The target was a bacterial ACR family protein.

Target sequence: MLCGYVYSDAKEVCIKEACVEAEIASTDLEKQQGLMERETLAQDGGMLFVFEEEKVRTFWMKNMRFPLDIIWVDADKRIVDIHENVPPCHGSCPANICEFPVKFVLEVNSGFVERNKIQVGDTLEF

Starting nanobody, numbered sequentially like the target: QVQLVETGGGLVQPGGSLRLSCTASGFTIKDFLMTWYRQAPGKQRELVAVISDNGSTTNYTDSVRGRFTISRDNTKNMVYLQMNSLKPEDTAVYYCNVGVGDSWGQGTQVTVSS

Co-folded model of the target and the binder:
Amino acid sequence: MLCGYVYSDAKEVCIKEACVEAEIASTDLEKQQGLMERETLAQDGGMLFVFEEEKVRTFWMKNMRFPLDIIWVDADKRIVDIHENVPPCHGSCPANICEFPVKFVLEVNSGFVERNKIQVGDTLEF
Amino acid sequence: QVQLVETGGGLVQPGGSLRLSCTASGFTIKDFLMTWYRQAPGKQRELVAVISDNGSTTNYTDSVRGRFTISRDNTKNMVYLQMNSLKPEDTAVYYCNVGVGDSWGQGTQVTVSS
Repeated sequence: MLCGYVYSDAKEVCIKEACVEAEIASTDLEKQQGLMERETLAQDGGMLFVFEEEKVRTFWMKNMRFPLDIIWVDADKRIVDIHENVPPCHGSCPANICEFPVKFVLEVNSGFVERNKIQVGDTLEF
Repeated sequence: QVQLVETGGGLVQPGGSLRLSCTASGFTIKDFLMTWYRQAPGKQRELVAVISDNGSTTNYTDSVRGRFTISRDNTKNMVYLQMNSLKPEDTAVYYCNVGVGDSWGQGTQVTVSS
């Protein structure tokens, strides 16, 4: 029997014409683990963090093995902030903070935002 | 399973000080960044301060920088917020939070009034 860490579902998340197959992190355990310790993330892969409440949130890159673009999203599924090319971190890691309330966060491979010309104000579909 | 219990709030005059405590149970905080938020009446919950897992980095919202200090004691599974030079604008319910969690306790009320 193979036993590994597996998120329950994946969902297609699109911004304009760009789509990723995003793993869903909705429980506290899933959100705390995030993409930590992963060796790679497929170019069209990502993780969508789903929160019960829209509020200002903090994220970090502790135990990541590759850089990410972090896309911060409000309750209307509109992008309110983007942190591009956020490096992996080991040791004591600083917080990445979005000053606007968010209900979703999409993590994708670094470069996704630039390649697809994603901007604040764009809307996610999922 | 995860529980966060905030204590130390109260009524204080402007210019006064309070120290808030956050006791965590059901997990150990040593591997997580910890955050204080506050919610004033009629307002959204806002970030106040954040501290890295070993305490080496901190960040504060501008309105409290220089007056509030976040700290942690990983051996006691606790996080603190030292609040000095309190102003009426600091009146709020204060909450702590762990990592990227979505679980909240009841918070602790801080009221700054003459």

All structures and binding effects described here were computed, and none was measured.

The first mutant combined D31E in the binder's CDR1 with D53Y in CDR2, and was predicted to diminish binding. The model could place neither it nor the starting design reliably on the target, so contacts offered no explanation.

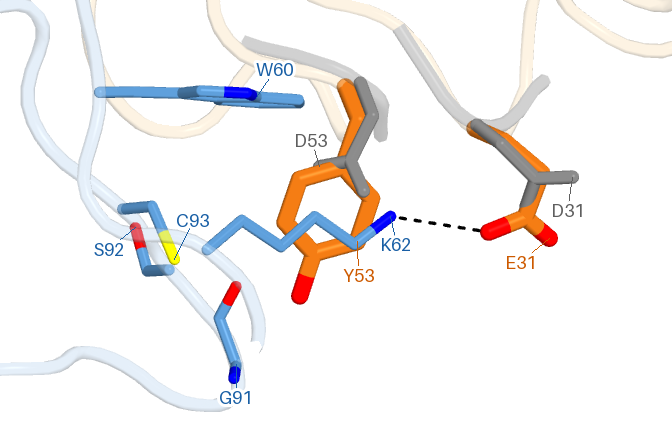
D31E and D53Y near target W60, K62 and S92, with old side chains gray, new ones orange and target residues blue. These views use one predicted model apiece and draw its polar contacts as dashes; the text counts only contacts that most of the models share.

D102L, in CDR3 of the starting design, was disfavored by the calculation. It traded a negative charge for a hydrophobic side chain, but with both poses uncertain, the loss could not be traced to a contact.

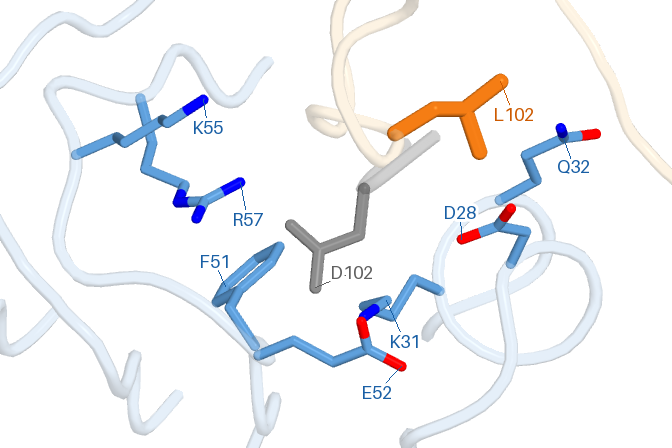
D102L with target residues including K31, K55 and R57.

T57H, in CDR2, was predicted to boost binding, and the mutant became the current lead. The nanobody now had a well-defined pose, in which the histidine hydrogen-bonded to target S92 and rested against the S92, C93 and P94 loop. A ring with polar nitrogens probably supplied reach and surface that threonine lacked.

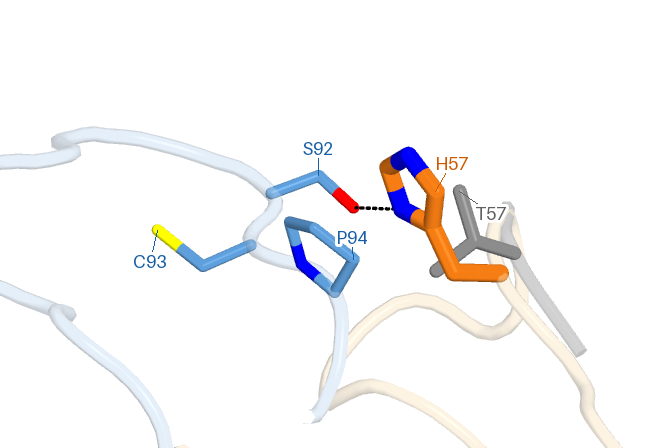
T57H beside target S92, C93 and P94.

With S52K in CDR2 and D102S in CDR3, the nanobody was much less likely to bind, by the model, and its pose became uncertain. Binder S52 had only grazed target S92 and C93, whereas D102 had formed salt bridges to target K31, K55 and R57. Losing that charge pairing was a plausible cause, though the long new lysine may also have interfered.

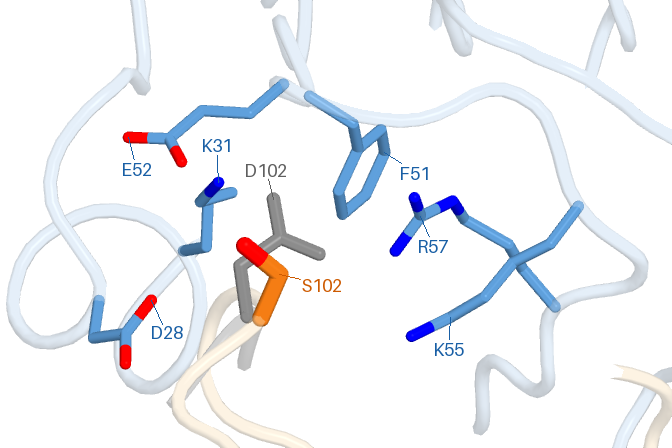
D102S, overlaid on the earlier design's pose, with target K31, K55 and R57.

The CDR3 substitution V100G was computed to be unfavorable. The valine had nestled against target K31 and F59, with a backbone hydrogen bond to Q32. Glycine left no dependable pose, perhaps because it removed nonpolar contact and loosened the loop.

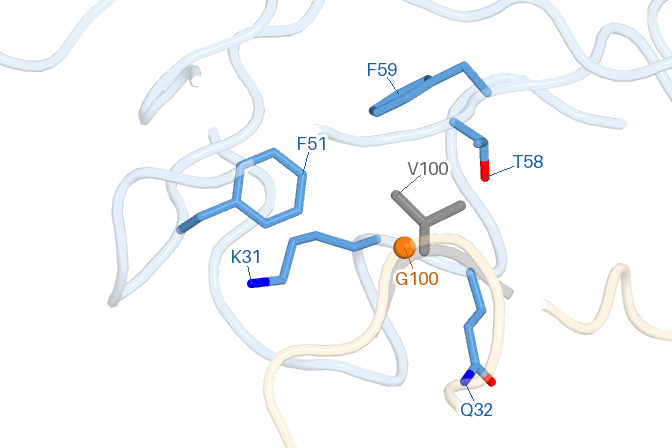
V100G near target K31, Q32 and F59.

Two arginines in CDR3, G99R and S103R, were strongly disfavored by the calculation. Binder G99 had brushed target Q32 and T58, and S103 had hydrogen-bonded to target D28. The mutant could not be placed reliably, possibly because of added bulk and positive charge near the target's basic residues.

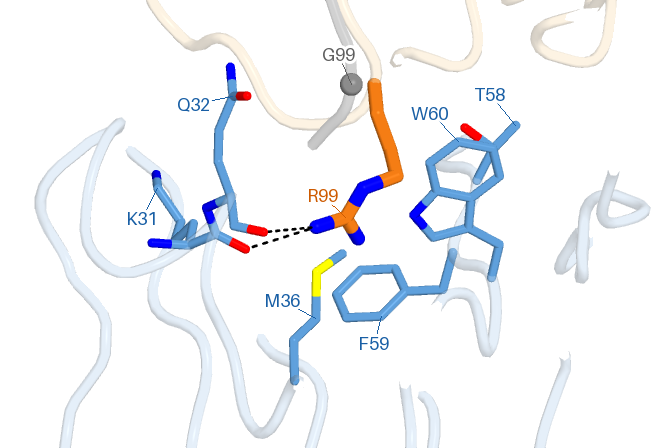
G99R near target K31, Q32, T58 and F59.

H57F, V100H and D102K together were predicted to diminish binding sharply, and the pose was again unresolved. Phenylalanine could not repeat the histidine's hydrogen bond to target S92, a polar ring replaced the valine beside target F59, and lysine reversed a charge that had faced three basic residues. Any of these could have contributed.

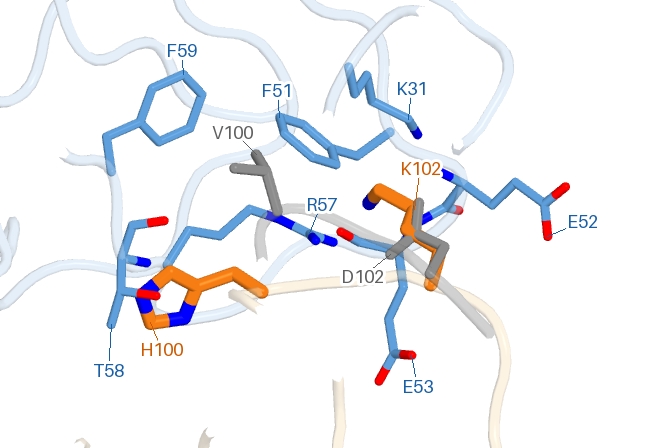
V100H and D102K, overlaid on the earlier design's pose, with target K31, R57 and F59.

The calculation favored S56I in CDR2 with G99A in CDR3, and both were carried forward. The isoleucine gave up a hydrogen bond to target S92 and only skimmed it, while the alanine lay lightly against target T58. Elsewhere, binder D53 gained contact with target K62 and D102 with E52, but binder L47 and V100 lost some packing. These mixed changes did not clearly explain the gain.

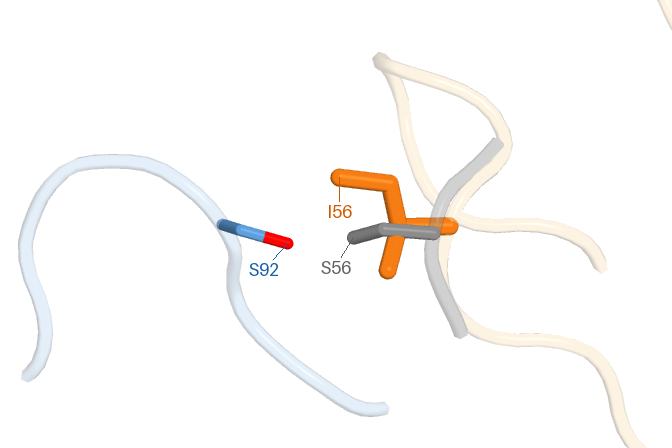
S56I beside target S92.

D53N made the current lead less likely to bind, by the model. The CDR2 aspartate had lain against target W60 and K62, forming a salt bridge with the lysine. Asparagine kept only the W60 contact, and binder H57 also lost its hydrogen bond to target S92. Since the two side chains are similar in shape, the charge was probably what mattered.

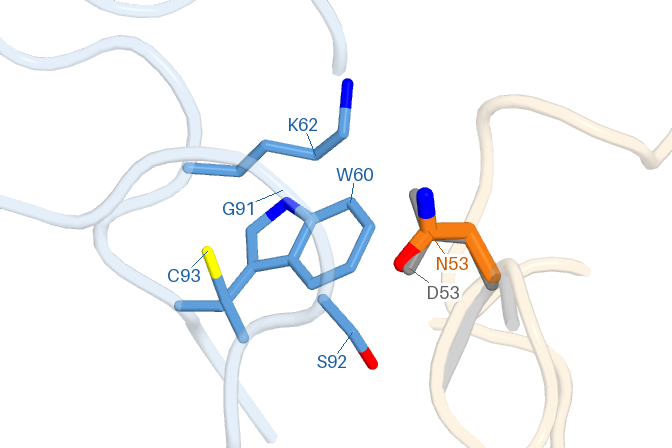
D53N with target W60, K62 and S92.

Pairing T28S in CDR1 with G101H in CDR3 was computed to be favorable, and this mutant took over as the current lead. Binder position 28 made no lasting contact with either side chain. At 101, glycine had only grazed the target, but histidine leaned on target D28 and hydrogen-bonded to Q32. Binder V100 also regained target F59, and S103 its hydrogen bond to D28. The contacts pointed toward the histidine, although it was not tested alone.

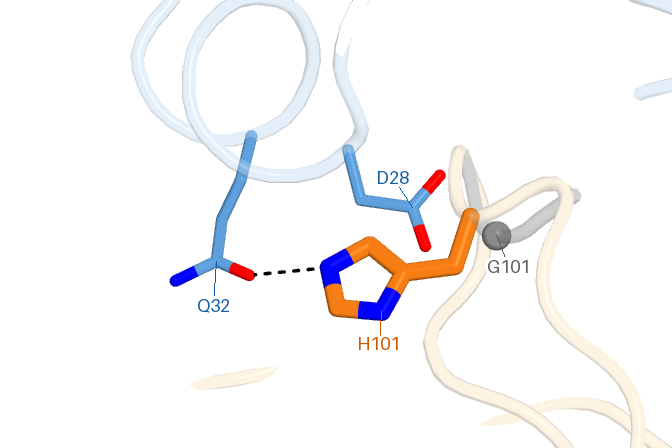
G101H with target D28 and Q32.

D31N with D53W was predicted to weaken binding greatly, leaving no trustworthy pose. Binder D31 had made only glancing contact with target W60, but D53 had held the salt bridge to K62. Tryptophan removed that charge and added bulk, which fitted the earlier D53N result without ruling out a role for position 31.

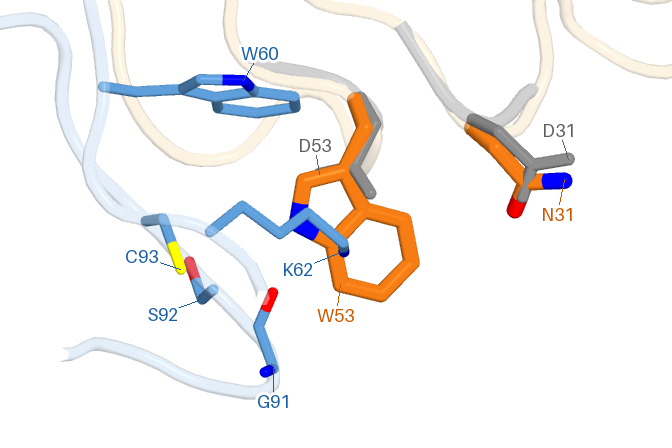
D31N and D53W, overlaid on the earlier design's pose, near target W60 and K62.

S103A was computed to be highly unfavorable. This CDR3 serine had hydrogen-bonded to target D28 through both side chain and backbone, and with alanine the model no longer settled on a pose. Only a hydroxyl had been removed, suggesting that it was an important anchor to the target's carboxylate.

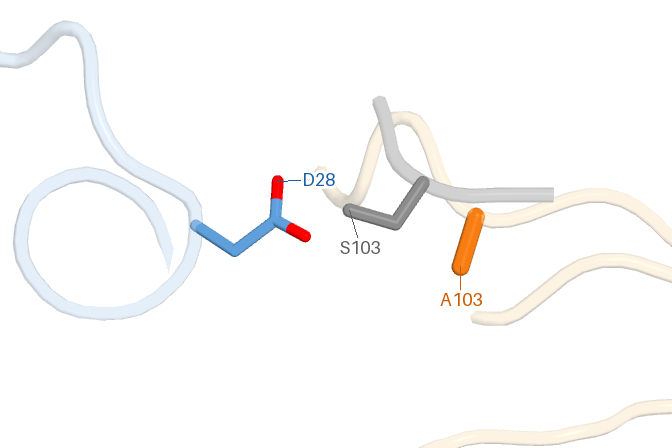
S103A beside target D28.

The calculation favored N54D in CDR2, which joined the current lead. Aspartate preserved the asparagine's hydrogen bond to target S92 and fitted more snugly against that residue. A carboxylate is a strong acceptor for a serine hydroxyl, which may explain the preference.

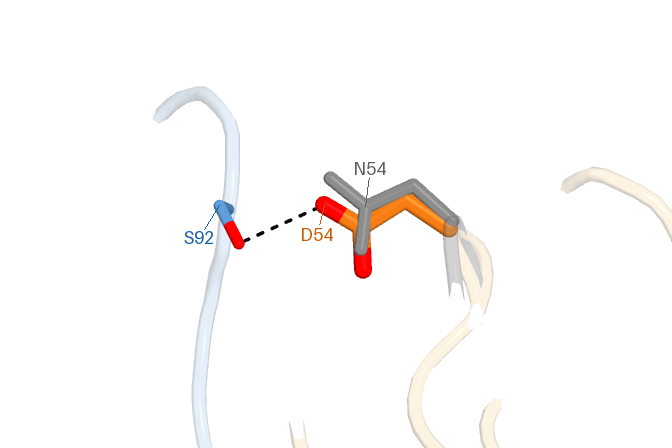
N54D beside target S92.

A mutant carrying F32L in CDR1 and S52H in CDR2 was far less likely to bind, by the model. Leucine kept the phenylalanine's contact with target Q32. The histidine, replacing a serine that had hardly met the target, pressed against W60, P94 and A95 and hydrogen-bonded to the C93 backbone. However, binder L33 lost target A95, and both D54 and H57 lost packing against S92. The larger side chain may have made its contacts by displacing its neighbors.

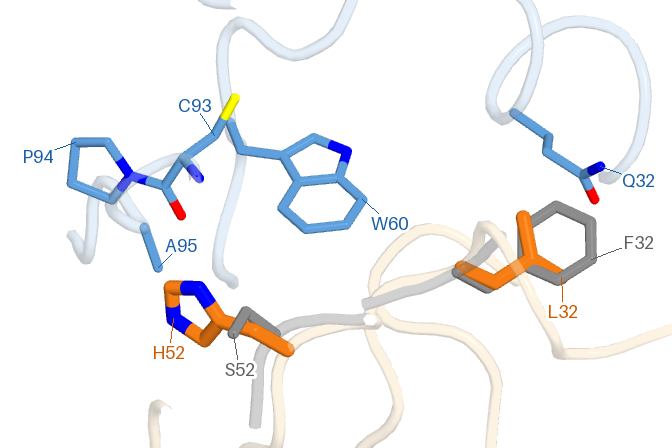
F32L and S52H with target Q32, W60, C93, P94 and A95.

V100F was predicted to diminish binding. Valine had touched target K31, F51 and F59; phenylalanine kept K31 and F59, lost F51, and reached Q32 and W60. The broader contact did not explain the decline, though the ring may have fitted awkwardly in this version of the nanobody.

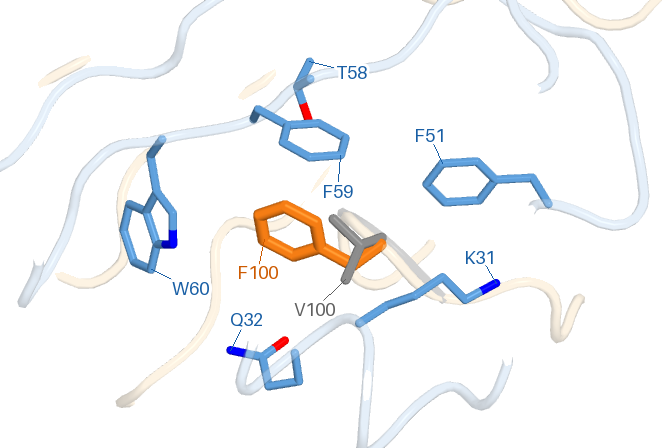
V100F among target K31, Q32, F51, F59 and W60.

D31P together with S52G was heavily disfavored by the calculation. Both binder positions still brushed target W60, but 52 no longer reached C93. Binder S103 lost its backbone hydrogen bond to target D28, while L47 and D53 gained some packing. These modest shifts hardly accounted for so large a drop; proline and glycine may have altered the shapes of the loops.

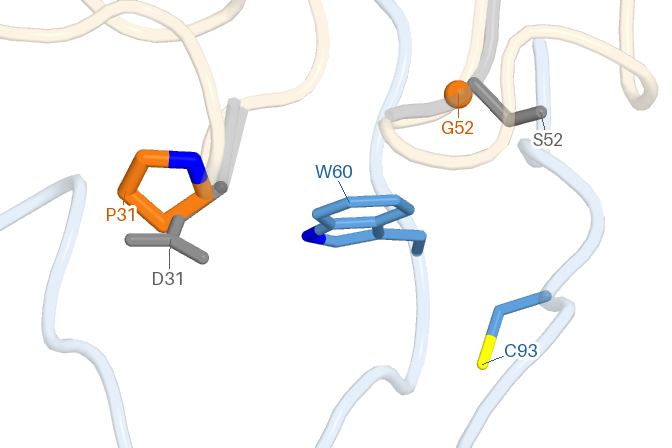
D31P and S52G near target W60 and C93.

The model rated H57W less likely to bind. Tryptophan lay against target P94 and A95, abandoning the histidine's contacts with S92 and C93, including the hydrogen bond. Binder V50 also lost target T58. The double ring seemed too large to keep the polar attachment to S92.

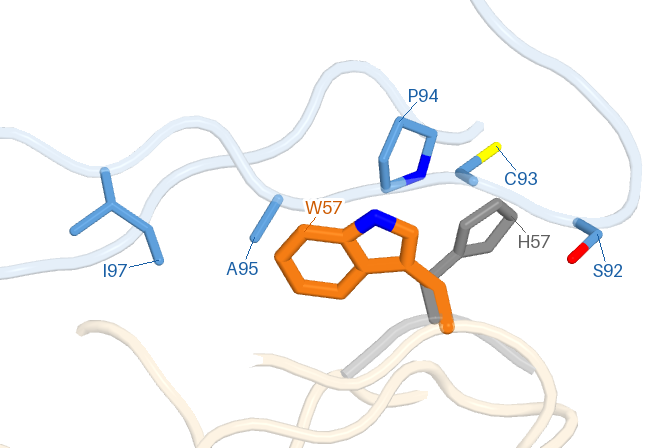
H57W along the target loop from S92 to I97.

The combination of F32K, V50P and V100F was predicted to boost binding and became the current lead. Lysine kept the contact with target Q32, and the CDR2 proline kept A95 while exchanging T58 for I97. Binder F100 now reached target F49 as well as K31, Q32, F59 and W60. Binder L33 and T35 picked up target T58, while Y37 lost its K55 contact and a hydrogen bond, and R45 lost a salt bridge to target E53. Because V100F alone had been disfavored, its partners may have shifted the fit enough to accommodate the ring.

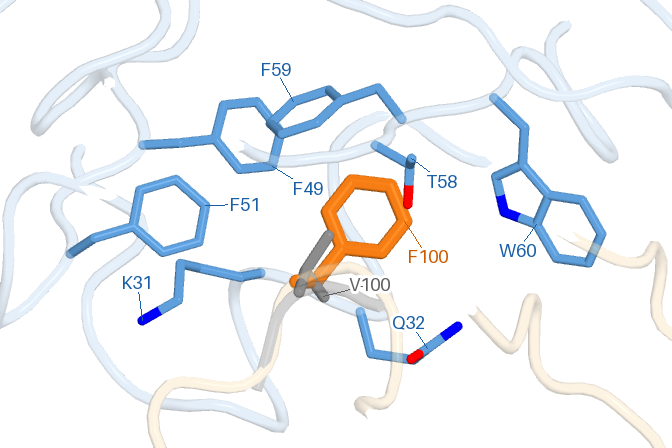
V100F among target K31, Q32, F49, F59 and W60.

H57N left predicted binding essentially unchanged, so the current lead kept its histidine. Asparagine reproduced the hydrogen bonds to the side chain and backbone of target S92 and still rested on C93 and P94, losing only the packing against S92. This suggested that a well-placed polar group mattered more than an aromatic ring.

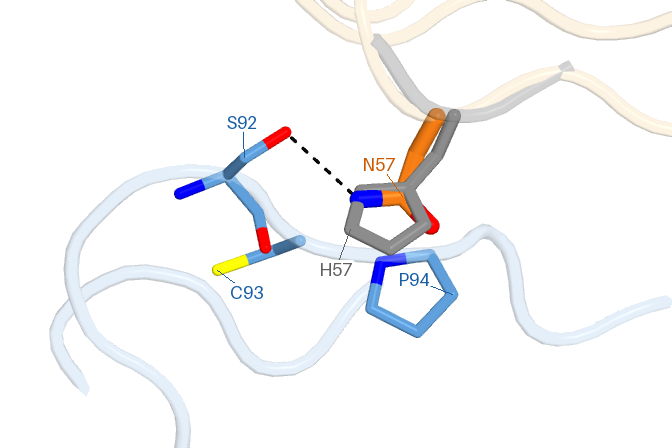
H57N beside target S92, C93 and P94.

The best design overall carried T28S, F32K, V50P, N54D, S56I, T57H, G99A, V100F and G101H. It had a well-defined modelled interface and was predicted to bind far better than the starting nanobody.

Its sequence: QVQLVETGGGLVQPGGSLRLSCTASGFSIKDKLMTWYRQAPGKQRELVAPISDDGIHTNYTDSVRGRFTISRDNTKNMVYLQMNSLKPEDTAVYYCNVAFHDSWGQGTQVTVSS

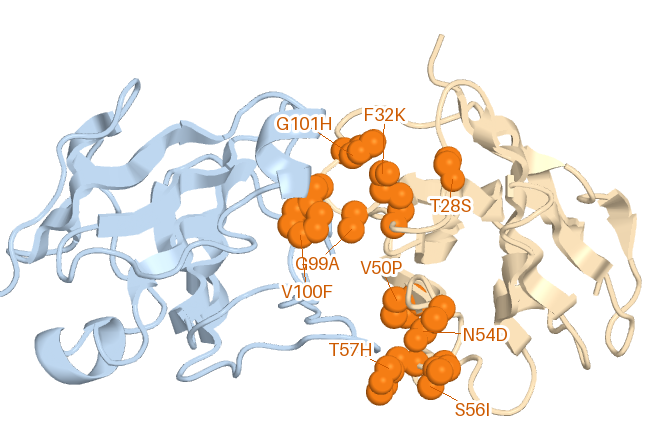
The whole final complex, with the target pale blue, the binder pale orange and side chains that differ from the start as orange spheres.

For this target, the predictions favored polar anchors on either side of a nonpolar center. In CDR2, binder position 57 did best with histidine or asparagine, able to reach and hydrogen-bond to target S92. Aspartate was preferred at 54, beside the same serine, and at 53, opposite target K62. In CDR3, the preferred set was an acidic residue at 102 facing target K31, a serine hydroxyl at 103 for target D28, and probably histidine at 101.

Between them, binder L33 and a hydrophobic residue at 100 covered target F59 and W60, while L47 and P50 met target I97. Phenylalanine at 100 was favored only alongside K32 and P50, with valine preferred before those changes.

The predictions argued against removing the charge at 53 or 102, the hydroxyl at 103 or the side chain at 100, and against tryptophan at 57. Mutants with changes at 52 or extra positive charge in CDR3 also fared badly in the calculation, although each carried more than one substitution.